The target is the lipocalin-like domain-containing protein of Owenweeksia hongkongensis.

Target sequence: MKILKSTVLACAIAFASCSKDDKEDDQTSQPSAKAGEITYTLDGLTISGTGGGYNWEDTTYFVKHEDGLKQLSIYINGNTEGTYSVGSHTFERNKGFFAYYPDNQTAYEATSGEVKLSKIDGKKVTGTFSGTLTNSKDGSTMKLENGGFNAVTVSSW

Starting binder: QSIEELIQELQELLYDLRDLIREYRAADDNGSDDEDLEDLSRRIRSVMRKIASAIRRLRLAAA

Here is the predicted structure of the unmutated complex.
């Protein structure tokens, strides 16, 4: 059977690749994300790793990071540099969203905060994000601080 | 669940997400009320959760 859509398959395989060696900062300061990476602090624990993503219709970016089997998704509902506040709905124009998935049954979804898209350079996006994640089932919260993505490659779909 | 089945599941979910994005934008452009837009938003978040689950299961199967 011919692989139906090689771009989609390539993206699926890339997401299946394990990101190695999450680094803990030996100092209290947290550096910006390295090129190609996403970094963020969840309730005081700093996580970094390789990011990748997609854009649809030239108006929406979906950026994804994996830390072992845990995942973070970032969603930007616009195509210009600027600040995308978390809205009342996931897909409001000029709003942002992000979510953390520690396992198959748990989602911490942004209920406040923002995503800032500071640079769009061809197929690479750079920015920051922060806010409060709320567990969709029990209402518990986590703070997400110092989020950043640096020159993360997105594929048009 | 085989790796091939997981890849197909992920492809279908990514198409579902794209289609919901299109549906949300059409509804928003046509002035749909908050209840309809919130329903679309819940469906989008549900697909996002399923995408995350499929990617995790694919990584476990490929490990």
């Amino acid at each position: 059977m011919k692989i139906l859509k090689s771009t989609v398959l390539a993206c699926a395989i890339a997401f299946a690749s394990c990101s190695k060696d999450d680094k803990e900062d030996d100092q209290t300061s947290q550096p910006s994300a390295k090129a190609g990476e996403i970094t963020y602090t969840l309730d005081g624990l700093t996580i970094s790793g390789t990011g990748g993503g997609y854009n649809w219709e030239d108006t929406t970016y979906f950026v994804k990071h994996e830390d072992g089997l845990k995942q973070l998704s970032i969603y930007i509902n616009g195509n210009t540099e600027g600040t995308y506040s978390v809205g009342s709905h996931t897909f409001e124009r000029n709003k942002g969203f992000f979510a953390y998935y520690p396992d198959n049954q748990t989602a911490y979804e942004a209920t406040s905060g923002e995503v800032k898209l500071s640079k769009i350079d061809g197929k690479k996006v750079t920015g920051t994000f922060s806010g409060t994640l709320t567990n969709s089932k029990d209402g518990s919260t986590m703070k997400l601080e110092n989020g950043g993505f640096n020159a993360v490659t997105v594929s048009s779909w | 669940q085989s790796i091939e089945e997981l890849i197909q599941e992920l492809q279908e979910l990514l198409y579902d997400l794209r289609d919901l994005i299109r549906e949300y934008r059409a509804a928003d452009d046509n002035g749909s009320d908050d209840e309809d837009l919130e329903d679309l938003s819940r469906r989008i978040r549900s697909v996002m959760r399923k995408i995350a689950s499929a990617i995790r299961r694919l990584r476990l199967a490929a490990a």

Every structure and binding effect described here is a computed prediction; nothing has been measured.

Problem. Is the binder improved by E38->Q/M48->S?

Solution. It appears not; predicted binding worsens sharply. Q38 keeps the contact with target H89. But M48, on the binder's second helix, rests against target Y75, T90 and F97, whereas serine only grazes W56, F62 and Y75 as the binder shifts. Losing that hydrophobic bulk is the likelier cause. The starting design remains the parent, our best so far.

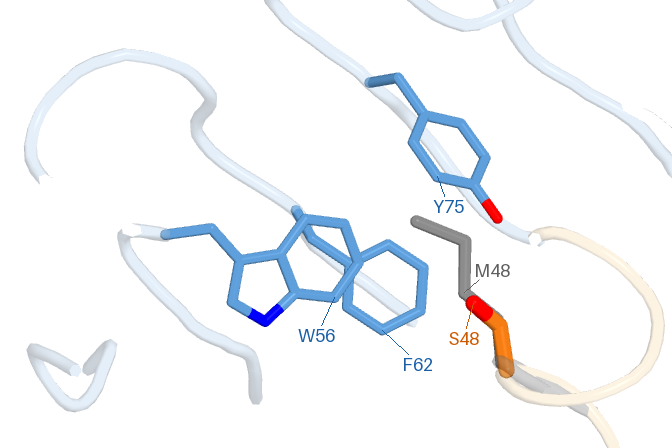
M48->S near target W56, F62 and Y75, with the old binder overlaid on the new pose (old side chain gray, new orange, target blue). Dashes in these pictures mark polar contacts in a single prediction; the text goes by what most predictions agree on, which may be fewer bonds.

Problem. Verdict on S41->H/R56->L?

Solution. Strongly detrimental, by prediction. In the parent, S41 hydrogen-bonds to the backbone of target T90, and R56 lies against target L69 and D103. The mutant cannot be placed reliably, so no new contacts explain the result.

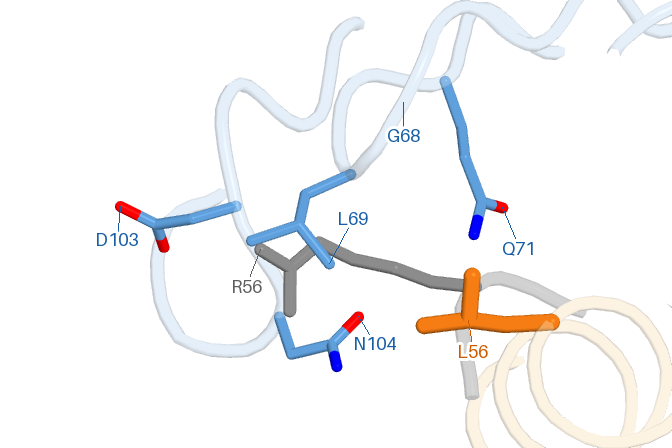
R56->L with target L69, D103 and N104.

Problem. Is L14->M/R25->Q bad news for binding?

Solution. Neither good nor bad, the prediction says. On the first helix, M14 keeps leucine's contact with target W157 and adds V8. Q25 gives up a hydrogen bond to target T60 but forms others to R93 and the F91 backbone, and removes a positive charge near R93. These exchanges may balance, and the parent stays.

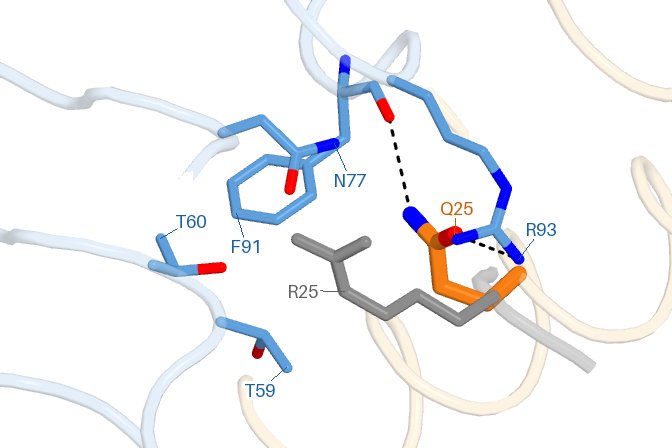
R25->Q with target T60, F91 and R93.

Problem. Briefly, what is the expected effect of E4->P/L17->M?

Solution. It is expected to enhance binding. Position 4 makes no lasting contact with either side chain. L17 makes none either, but M17 reaches target W56, and binder L14 now settles against W56 too. Flexible methionine plausibly suits that aromatic ring, though the substitutions are not tested separately. This mutant becomes the parent.

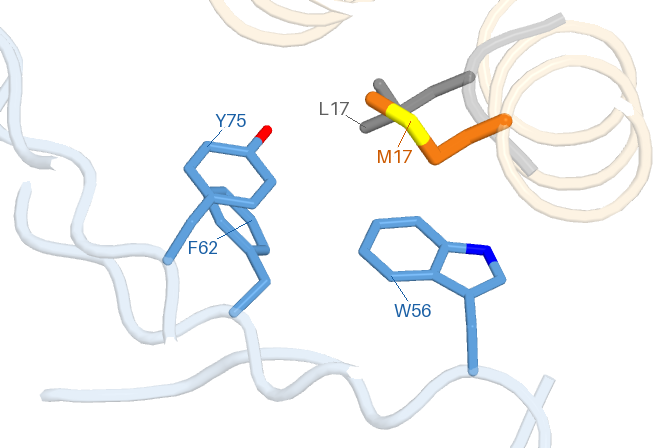
L17->M with target W56, F62 and Y75.

Problem. What would you expect from L14->A/S53->A?

Solution. Expect weaker binding, probably. L14 nestles against target Y54, W56 and W157, while alanine touches only V8. A53 meets target N104, which serine only brushed. The uncovered aromatic patch seems the main cost.

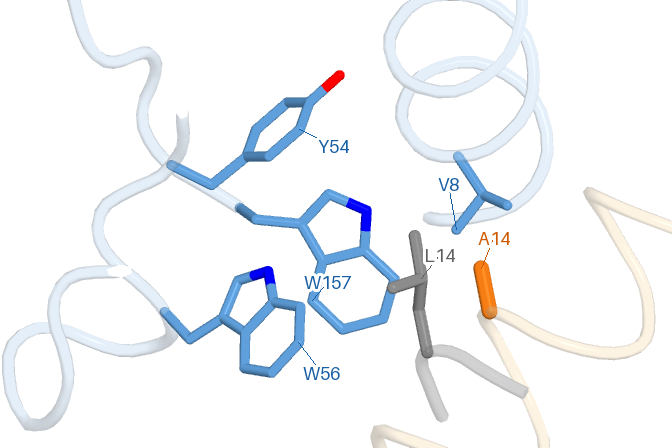
L14->A with target V8, Y54, W56 and W157.

Problem. Is R45->V/R49->Y a stronger binder than the parent, or a weaker one?

Solution. A much weaker one, as modelled. Both arginines form salt bridges with target E109, and R45 also leans on T90. Neither replacement holds on to the target, and the binder moves, suggesting that E109 needs a positive partner.

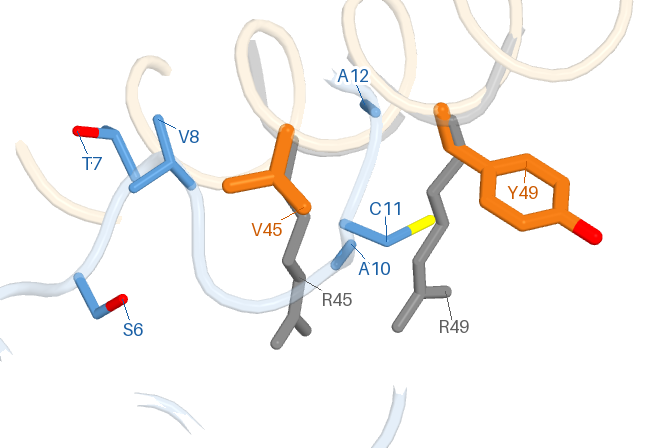
R45->V/R49->Y near target S6, V8 and A10, with the old binder overlaid on the new pose.

Problem. Is the binder improved by M48->E/R59->Q?

Solution. It appears not; computed binding falls steeply. In a displaced binder, E48 leaves methionine's site for target F62 and a salt bridge with K64. Q59 loses arginine's salt bridge to target E66. The new charge pair apparently cannot repay these losses.

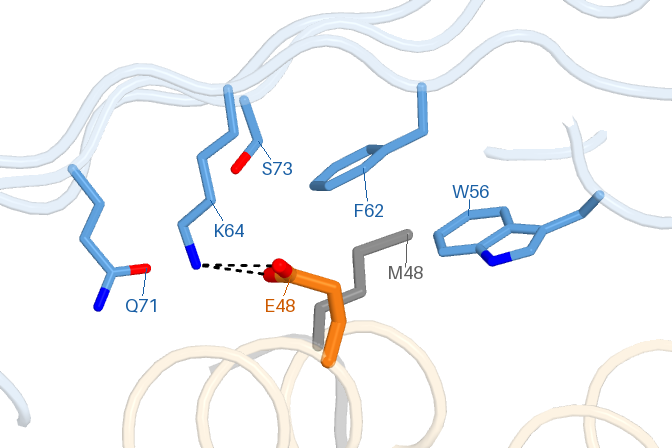
M48->E near target F62 and K64, with the old binder overlaid on the new pose.

Problem. Verdict on L14->M/I55->D?

Solution. Predicted to be very detrimental. M14 preserves leucine's contacts and was tolerated earlier, so suspicion falls on position 55. Isoleucine lies against target K64 and Q71. Aspartate pairs with K64 and hydrogen-bonds to Y54, but it also sheds hydrophobic surface and puts negative charge beside target E66.

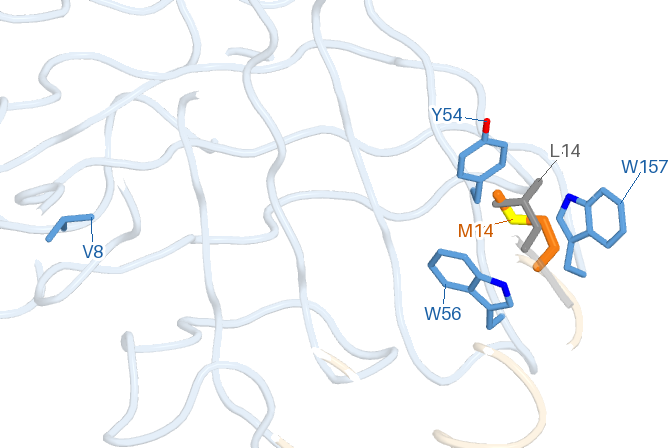
L14->M with target Y54, W56 and W157.

Problem. Is M48->P/I55->F bad news for binding?

Solution. Yes, the prediction is bad news. P48 touches target F62 instead of Y75, T90 and F97, and proline may distort the helix. F55 leaves target K64 and Q71 and merely skims Y54 as the binder repositions. Hydrophobicity alone seems insufficient without the shape to match.

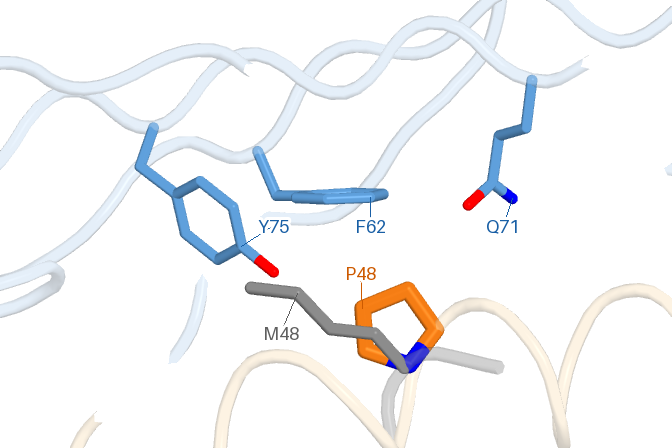
M48->P near target F62, Q71 and Y75, with the old binder overlaid on the new pose.

Problem. In short, what is the expected effect of R25->N/L58->V?

Solution. It is expected to have essentially none. Like arginine, N25 hydrogen-bonds with target T59 and R93, now without the charge repulsion. L58 hardly reaches target I13, so valine has little to lose. The parent is kept.

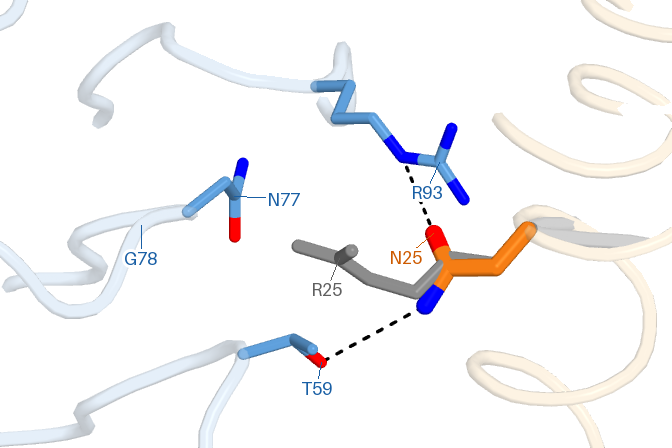
R25->N with target T59 and R93.

Problem. What would you expect from Q11->M/Y24->H?

Solution. Expect weaker binding, likely. M11 keeps the contact with target W157 and adds L4 and V8, while H24, like tyrosine, sits against target F91. Binder I51 does slip off target W56, but the contacts do not clearly explain the decline.

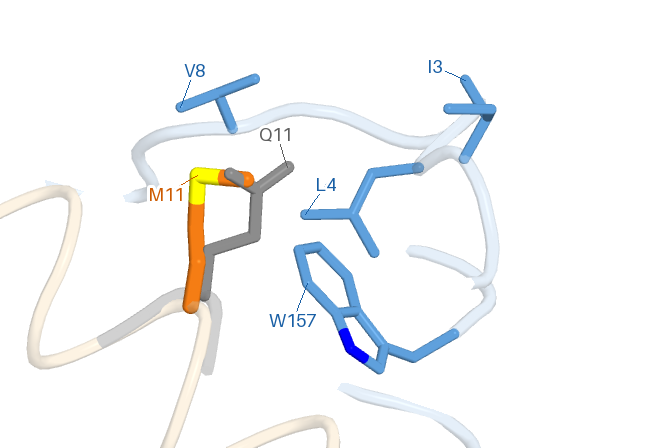
Q11->M with target L4, V8 and W157.

Problem. Is R18->Y/R59->I stronger than the parent, or weaker?

Solution. Weaker, according to the prediction. Y18 keeps target W56 and E57, adding W157 and a hydrogen bond to E57, though binder L14 loses W56. I59 touches target L69 but cannot form arginine's salt bridge with E66, which may outweigh tyrosine's gains.

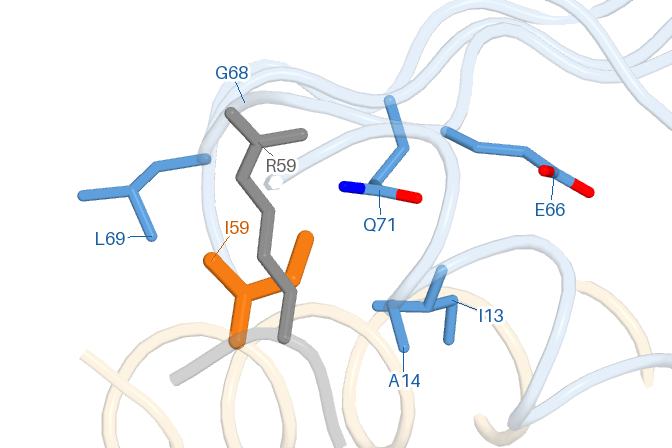
R59->I with target E66, G68 and L69.

Problem. Is the binder improved by M48->T/R59->S?

Solution. It appears not; modelled binding is far poorer. T48 hydrogen-bonds to target Y75 but no longer reaches T90 or F97, and S59 lets go of target E66. Short polar side chains seem unable to span either gap.

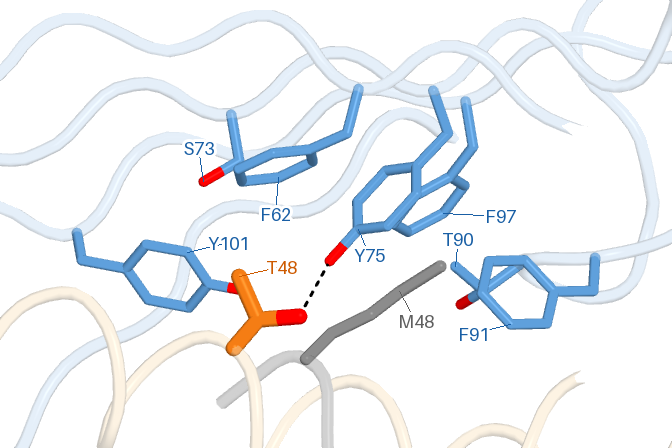
M48->T with target Y75, T90 and F97.

Problem. Verdict on D28->P/R59->E?

Solution. Detrimental, as computed. P28 removes a salt bridge to target R93, and neighbouring binder D29 loses its own. E59 turns attraction to target E66 into repulsion. Either change could be responsible.

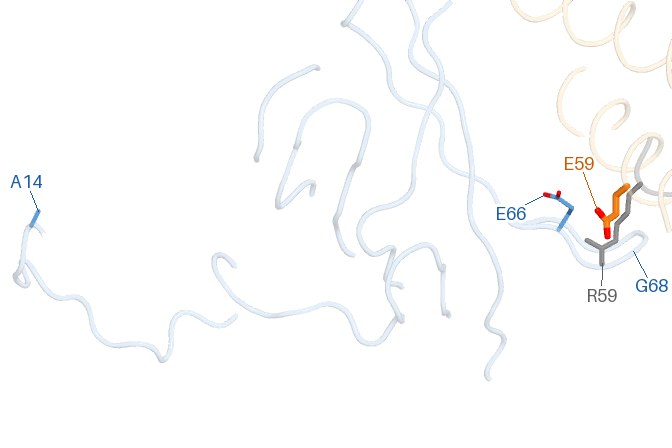
R59->E with target A14, E66 and G68.

Problem. Is E38->A/A63->Q bad news for binding?

Solution. No, it is predicted to be good news. Alanine retains only a trace of glutamate's contact with target H89, and Q63, at the binder's tip, just brushes target L69. Binder Y24 regains target E92, but such small changes hardly explain the gain. This mutant becomes the parent.

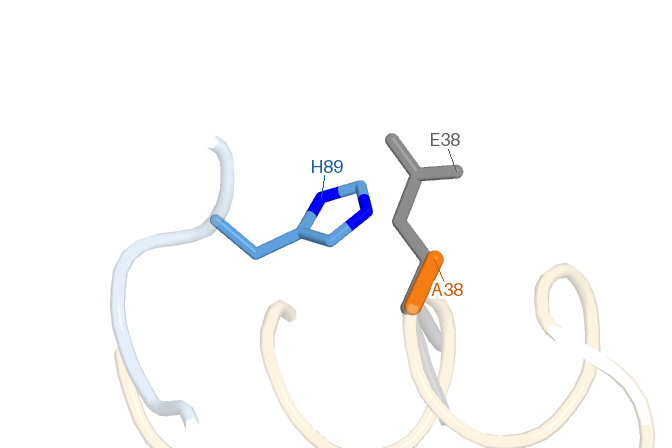
E38->A with target H89.

Problem. What is the expected effect of R45->V/M48->S?

Solution. It is expected to diminish binding greatly. V45 still touches target T90 but loses the salt bridge to E109 and a hydrogen bond to S136. S48 swaps methionine's hydrophobic contacts for a hydrogen bond to target Y75. The binder shifts and its first helix loosens from target W56, as though these positions anchor the whole fit.

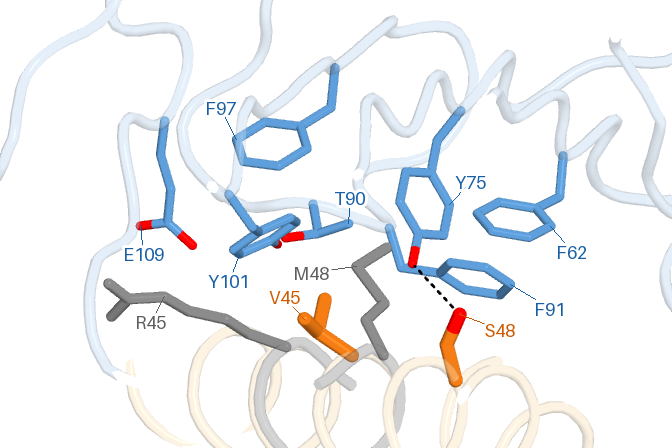
R45->V/M48->S with target Y75, T90, F97 and E109.

Problem. What would you expect from Y15->H/L60->V?

Solution. Probably weaker binding. H15 keeps target W157 but loses K2, and V60 scarcely reaches target L69, where leucine rested. Both side chains shrink, so the edges of the interface may be less well covered.

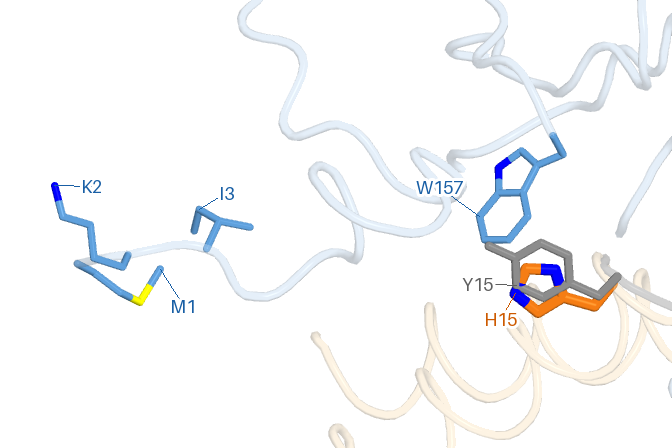
Y15->H with target K2 and W157.

Problem. Is R25->Y/R45->V stronger than the parent, or weaker?

Solution. Weaker, in the model. Y25 stays against target T59 and R93, adds F91, and hydrogen-bonds to the backbone of T59 and N77. V45 again forfeits target E109 and S136. Since position 25 has tolerated other changes, the missing R45 is the likelier cause.

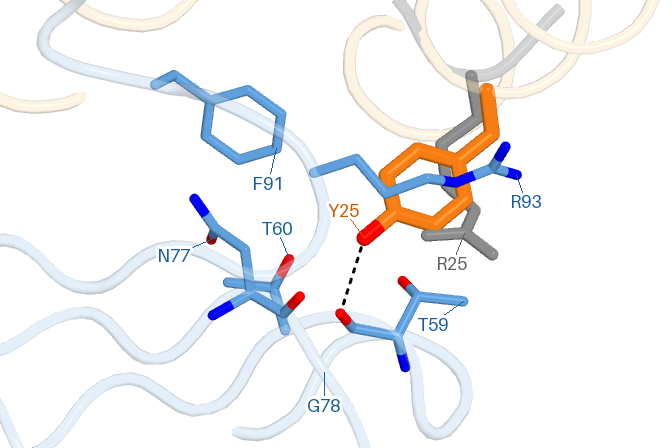
R25->Y with target T59, N77, F91 and R93.

The best design overall carries E4->P/L17->M/E38->A/A63->Q, and its interface is predicted with confidence.

Final binder: QSIPELIQELQELLYDMRDLIREYRAADDNGSDDEDLADLSRRIRSVMRKIASAIRRLRLAAQ

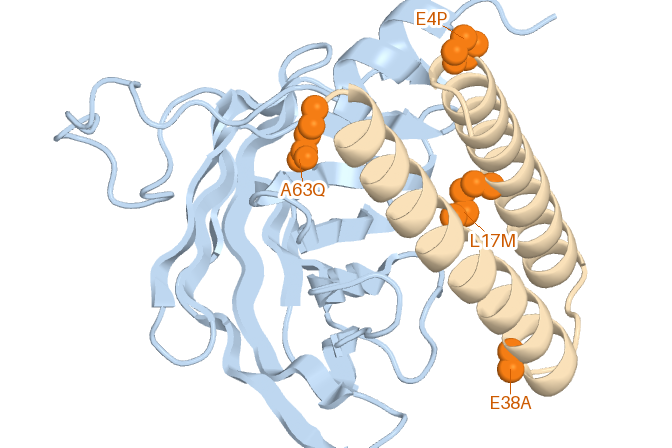
The final complex, with the target pale blue, the binder pale orange and the side chains that differ from the start as orange spheres.

What does this target want? Because the substitutions come in pairs, each preference is an inference. The predictions favor substantial hydrophobic side chains against its aromatic residues: methionine at binder position 48 for target Y75 and F97, leucine or methionine at 14 for Y54, W56 and W157, and methionine at 17 for W56. They also favor keeping binder I55 against target K64 and Q71, and probably binder Y15, Y24 and L60 at the margins.

Around these contacts, the predictions favor complementary charge: binder R45 and R49 for target E109, binder R59 for target E66, and possibly binder D28 and D29 for target R93. Binder position 25 accepts glutamine or asparagine, and 38 needs no acid.

They disfavor small or polar residues at 48, alanine at 14, negative charge near target E66, proline within the contacting stretches of helix, and changing binder S41 and R56 together. A new hydrogen bond or salt bridge seldom appears to make up for a lost hydrophobic anchor.